# Fitting a nanobody to a LexA-type DNA-binding domain

A phenylalanine on one of the target's helices sat in the middle of this site, with residues from both CDR2 and CDR3 of the starting nanobody gathered around its ring. The target was a LexA repressor DNA-binding domain-containing protein from Streptomyces sp. L-9-10, possibly just one domain of it.

Target sequence: MPRGLSDEYLAFLSAVYVRVVEVGQRAPIQDLEQVTGTKQATLKGHLRAARQRGFLTKVEGKAGGQLTDKAHNILKRIQPGGTTAEDAR

Starting nanobody (VHH, 125 residues): QVQLVESGGGSVQAGGSLRLSCAASGSTNSIHVMGWFRQAPGKEREGVAALYILIEMTYYANSVKGRFTVSLDNAKNTVYLQMNSLKPEDTALYYCAAHSNVFGPSIDPEDFHYWGQGTQVTVSA

Numbering runs sequentially along each chain, with no antibody scheme, which makes that phenylalanine F12. Every structure and every gain or loss in binding below was a computed prediction, unchecked by experiment. Each trial changed the running best, initially the starting nanobody, and was compared with it.

## Trial 1: L54T/I55V

In the binder's CDR2, L54 lay against target R19, while I55 covered target F12, A15 and V16. Shortening both gave a design that scored far below the running best.

The variant could not be placed reliably on the target. Smaller side chains may have left this largely nonpolar helix face poorly covered, though neither change was tested alone.

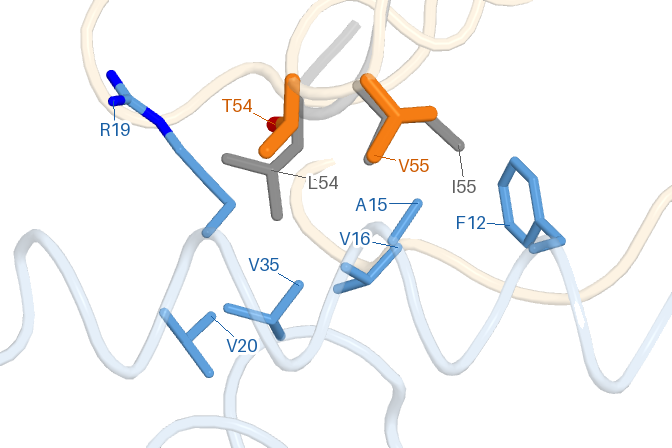
Binder changes L54T/I55V near target F12, A15, V16 and R19, with old side chains in gray, new ones in orange and target residues in blue. The close-ups each come from a single predicted structure, whose polar contacts are dashed; a bond that most other predictions lack is treated as absent in the text.

## Trial 2: Y52R/L54Y

Binder Y52 rested on target F12, and its CDR2 neighbor L54 on R19. With arginine and tyrosine in their places, the design ranked far worse.

No dependable binding pose emerged. Trading an aromatic partner of F12 for a positive charge could be costly, as could the extra bulk at 54.

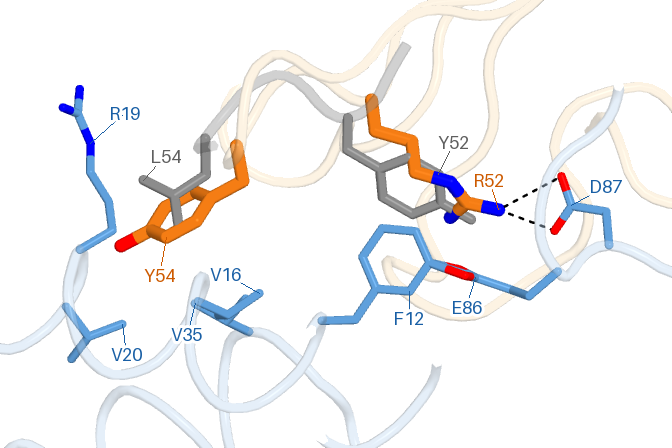
Y52R/L54Y beside target F12, V16, R19 and V35.

## Trial 3: L54F/T58I/G104S

These changes replaced L54 on target R19, CDR2's T58 on target P80, and CDR3's G104, which only grazed F12. The combination scored below the running best.

Its placement was uncertain, so there were no trustworthy contacts to explain the loss. Making the two CDR2 positions larger and greasier was evidently not enough in this combination.

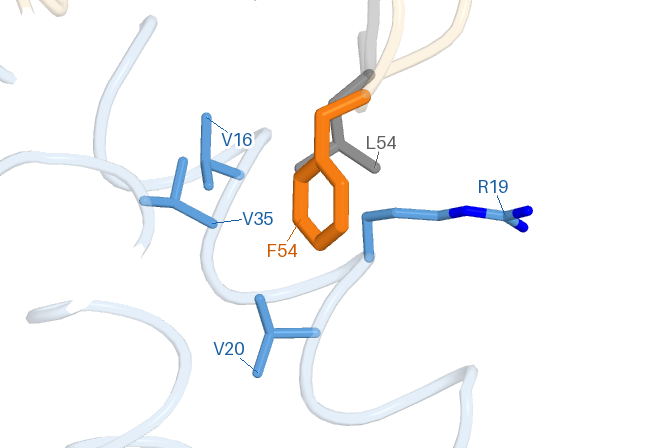
L54F with target V16, R19, V20 and V35.

## Trial 4: L54G/F103L

Binder L54 contacted target R19, and F103 in CDR3 leaned on T36. Removing the first side chain and trimming the second produced a far worse ranking.

The prediction did not settle on a convincing complex. Glycine offers no side chain to pack and loosens the backbone, a plausible cost, although F103L may have contributed.

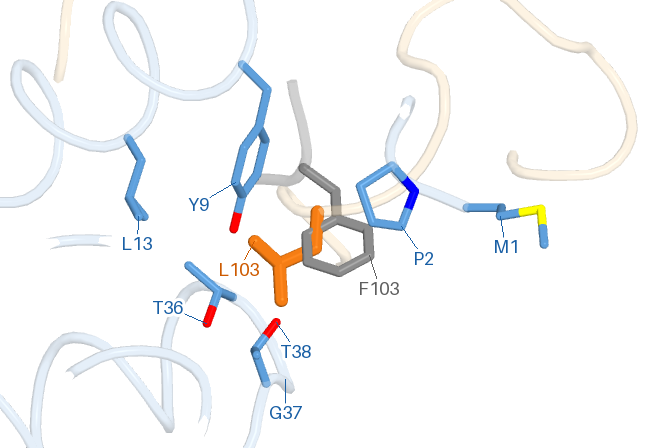
F103L near target Y9 and T36, with the variant superimposed on the earlier design's pose.

## Trial 5: G104N/P105G

In CDR3, G104 brushed target F12, while P105 sat against both F12 and I78. This pair of changes scored far below the running best.

The binding geometry was unresolved. Proline supplies a nonpolar ring and restrains its loop, and glycine would have surrendered both advantages.

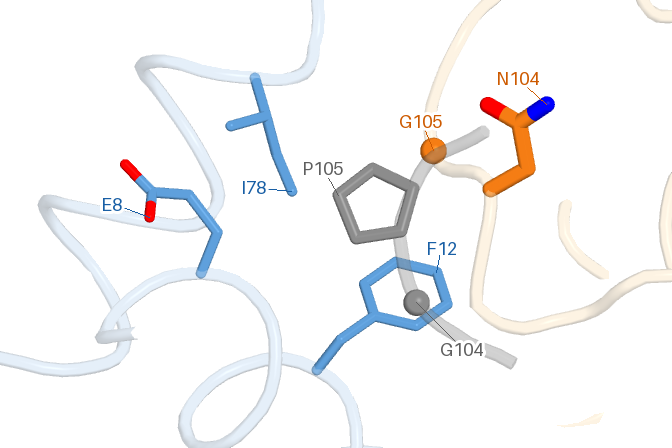
G104N/P105G alongside target E8, F12 and I78.

## Trial 6: Y52H/L54D

Here the binder's Y52, on target F12, became histidine, and L54, on R19, became aspartate. The result ranked far worse, leaving the starting nanobody as the running best.

Aspartate might seem a natural partner for arginine, but no credible pose supported a salt bridge. Leucine may have been better suited to the hydrocarbon stem of R19, and the smaller ring at 52 was another possible cost.

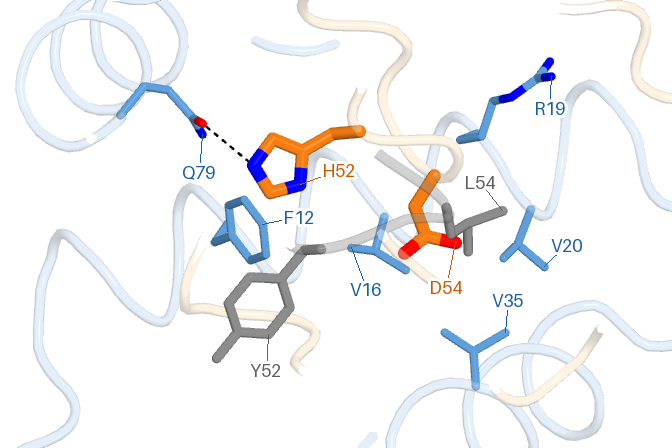
Y52H/L54D near target F12, V16 and R19.

## Trial 7: H32Q/N101H/F103R

Binder H32 in CDR1 touched target V35, while N101 and F103 in CDR3 both met T36, at the end of the same helix. The triple change ranked better and became the running best.

Q32 kept the V35 contact, H101 reached both T36 and the loop residue G37, and R103 only skimmed Y9 and T36. Elsewhere, binder L54 gained a backbone hydrogen bond to R19, and M57 lost touch with target L75. Histidine's wider reach or the new bond may have helped, but no single change could be credited.

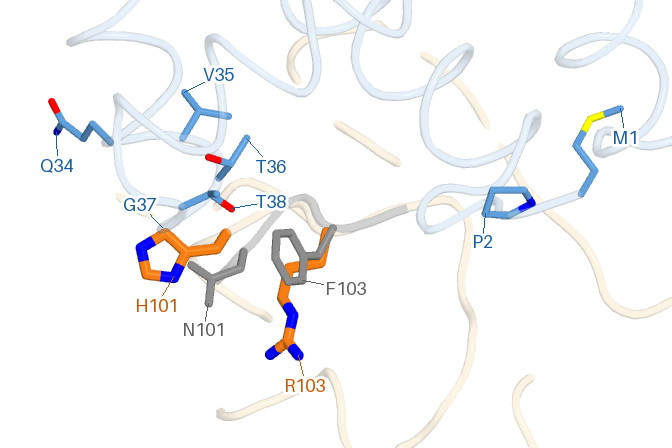
N101H/F103R by target V35, T36, G37 and T38.

## Trial 8: P105G

This time the binder's P105, nestled against target F12 and I78, was changed alone. Glycine scored below the running best.

Both contacts became faint and the nanobody shifted on the target. The proline ring probably filled the space between these hydrophobic residues while holding CDR3 in shape.

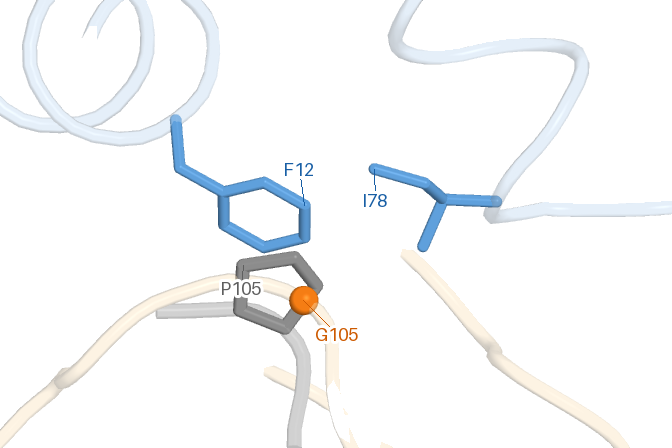
P105G next to target F12 and I78.

## Trial 9: I55L/R103V/P105Y

Binder I55 now touched target F12, V16 and R19, R103 lightly met Y9 and T36, and P105 contacted F12 and I78. Replacing all three ranked worse.

L55 added A15 to its partners, and V103 settled against T36. Y105 retained F12 and I78 and also reached Q79, forming a hydrogen bond with it. These richer contacts did not explain the drop, though lost proline rigidity was one possibility.

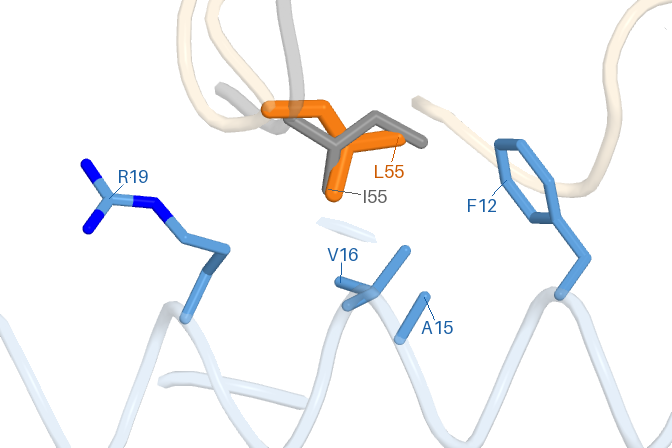
I55L against target F12, A15, V16 and R19.

## Trial 10: L54G/R103G/G104F

Binder L54 lay against target R19 and V35 and made its backbone hydrogen bond to R19. R103 had slight contact with Y9 and T36, as did G104 with F12. Together, the changes scored far below the running best.

There was no reliable pose to inspect. Both variants carrying L54G had now fallen sharply, consistent with a need for packing there, but the CDR3 changes could not be judged separately.

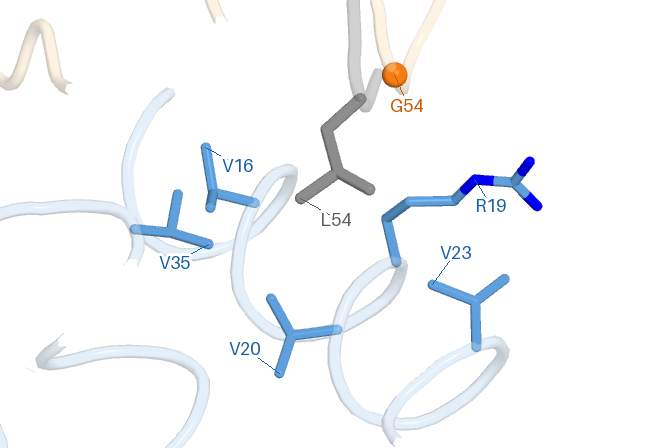
L54G near target V16, R19 and V35, with the variant overlaid on the earlier design's pose.

## Trial 11: V102P/G104L

In CDR3, V102 touched target F12, V16 and V35 and shared a backbone-to-backbone hydrogen bond with V35. G104 just reached F12. The proline and leucine version ranked worse.

L104 found new contacts on target E8 and Y9, but P102 kept only F12. Proline has no backbone NH and restricts the chain's geometry, so the missing bond to V35 was a likely cause.

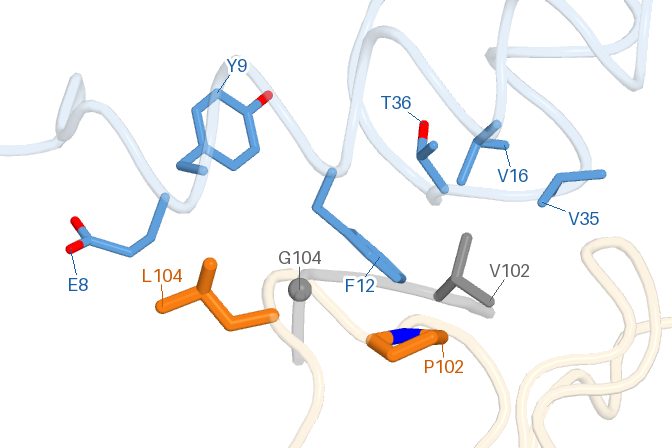
V102P/G104L among target E8, Y9, F12 and V35.

## Trial 12: H101R/V102A/P105G

Three CDR3 residues changed: H101 on target T36 and G37, V102 on F12, V16 and V35, and P105 on F12 and I78. The design came in below the running best.

Its position on the target was doubtful. P105G had already lost ground alone and could have accounted for this, leaving the other two changes unresolved.

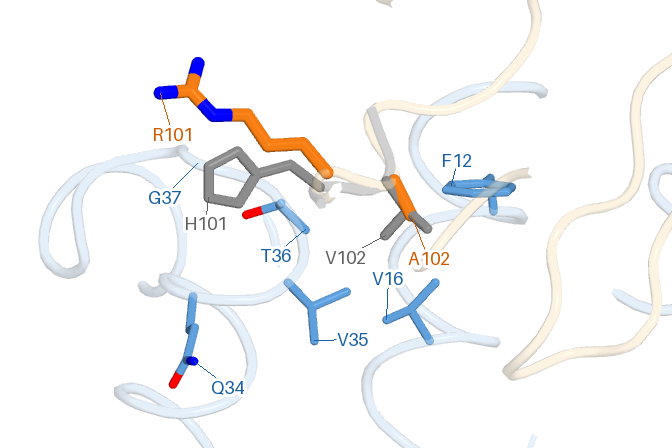
H101R/V102A with target F12, V35, T36 and G37.

## Trial 13: L54V/H101W

Binder L54 bridged target R19 and V35, and H101 covered T36 and G37. A shorter side chain at the first and a larger ring at the second ranked worse.

V54 kept the backbone hydrogen bond and the V35 contact but no longer packed against R19. W101 reached no new partners, and the pose moved. Valine may have been too short, or tryptophan too bulky.

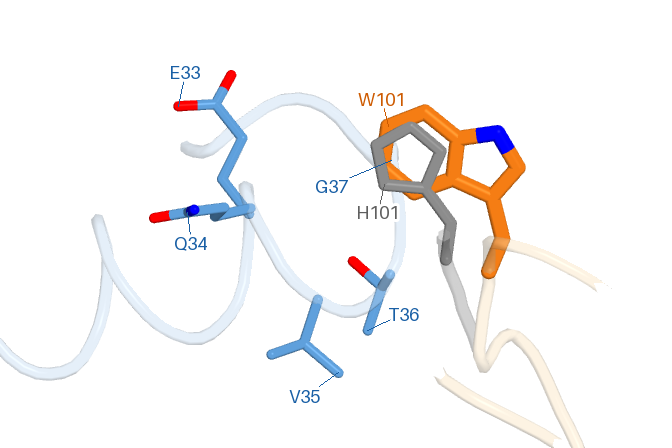
H101W beside target Q34, V35, T36 and G37.

## Trial 14: E56D

E56 in the binder's CDR2 formed a salt bridge with target R19. Aspartate, with the same charge and one carbon fewer, scored about level with the running best and was not kept.

D56 made no consistent target contact. The salt bridge apparently contributed little, perhaps because water competes well for exposed charges.

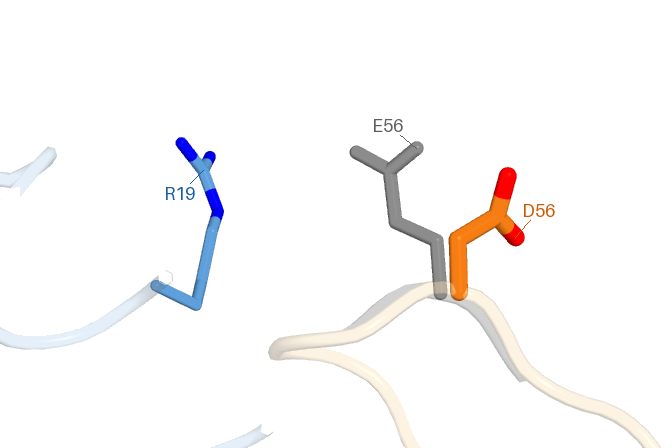
E56D and target R19.

## Trial 15: V102A

Binder V102, touching target F12, V16 and V35 and backbone-bonded to V35, was changed on its own. Alanine scored above the running best and was carried forward.

A102 gave up packing against V16 and V35 but retained F12 and the hydrogen bond, while binder M57 regained target L75. Taken with the proline variant, this suggested that the backbone bond mattered more than side-chain bulk. A methyl group may simply have fitted more comfortably.

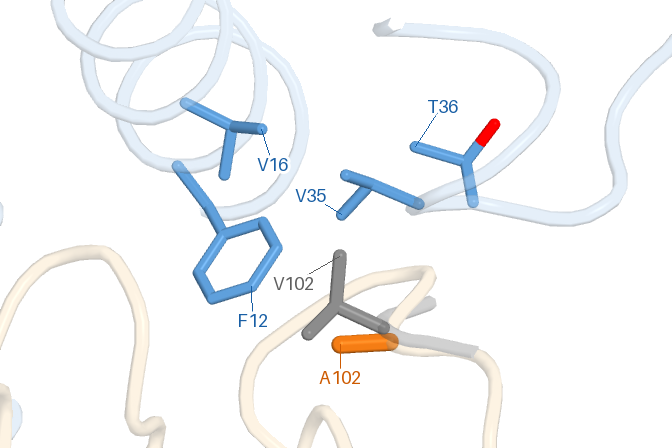
V102A near target F12, V16, V35 and T36.

## Trial 16: T58A/G104F

Binder T58 had a backbone hydrogen bond to target Q79 by this stage, and G104 still only grazed F12. The pair ranked better and became the new running best.

F104 lay against target E8 and Y9. A58 kept only a faint contact with Q79, and binder H101 lost a hydrogen bond to the G37 backbone. Covering more helix with an aromatic ring plausibly outweighed those losses. However, G104F was never isolated, and bulky residues at 104 had not rescued trials 10 or 11.

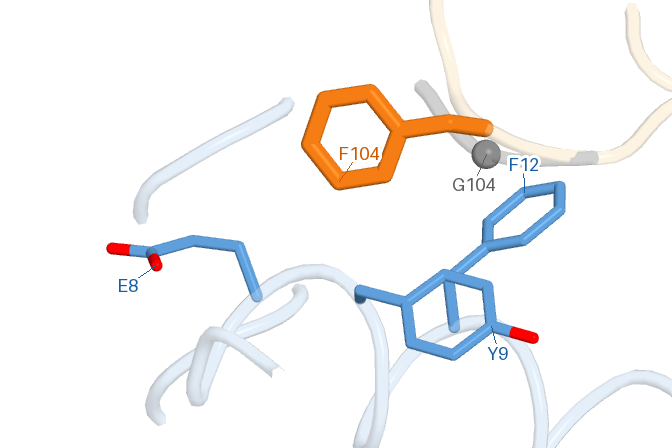
G104F beside target E8, Y9 and F12.

## Trial 17: Y59R/S100A/R103T

Y59 in CDR2 rested on target I78 and P80. In CDR3, S100 brushed Q34 and V35, and R103 now leaned on Y9. Changing all three scored far below the running best.

R59 kept I78 but lost P80, T103 left Y9 for slight contacts with F12 and T36, and A100 behaved much like serine. Binder P105 also lost I78. Thinner packing on both sides of F12 was the likely problem.

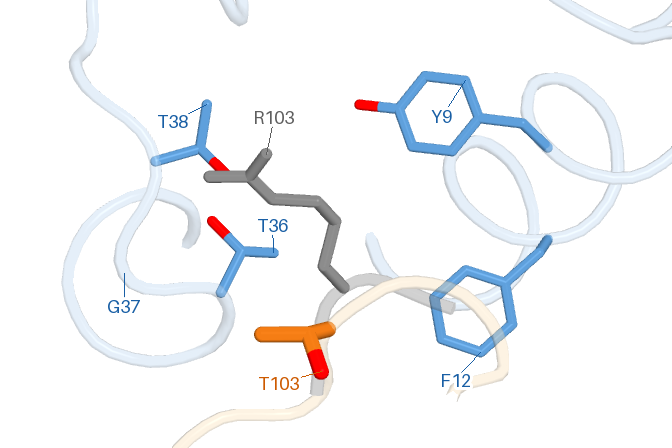
R103T near target Y9, F12 and T36.

## What this target wants from a binder

The best design overall came from trial 16 and carried H32Q/T58A/N101H/V102A/F103R/G104F. It ranked far better than the start, with moderate confidence in its predicted interface.

Final sequence: QVQLVESGGGSVQAGGSLRLSCAASGSTNSIQVMGWFRQAPGKEREGVAALYILIEMAYYANSVKGRFTVSLDNAKNTVYLQMNSLKPEDTALYYCAAHSHARFPSIDPEDFHYWGQGTQVTVSA

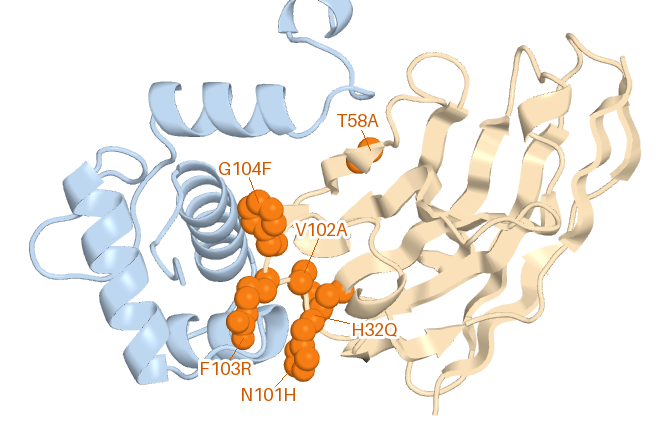
The final complex, with the target in pale blue, the binder in pale orange and side chains that differ from the start as orange spheres.

The predictions favored a nonpolar collar around target F12, built from binder Y52, I55, M57 and P105, with aromatic Y59 covering I78 and P80. Leucine at 54 spanned target R19 and V35. Every variant replacing it ranked worse, although each carried other changes too.

In CDR3, the clearest predicted preferences were a compact proline at 105 and a small alanine at 102 that preserved the backbone bond to target V35. Support for the rest came only from combinations: Q32 on V35, a modest polar ring at 101 by T36 and G37, a long arginine at 103 on Y9, and an aromatic ring at 104 over E8 and Y9.

The predictions argued against glycine at 105 and, less directly, against proline at 102, shrinking or charging 54, and giving up the tyrosines at 52 and 59. Close nonpolar fit and backbone pairing appeared to matter more than the salt bridge to R19.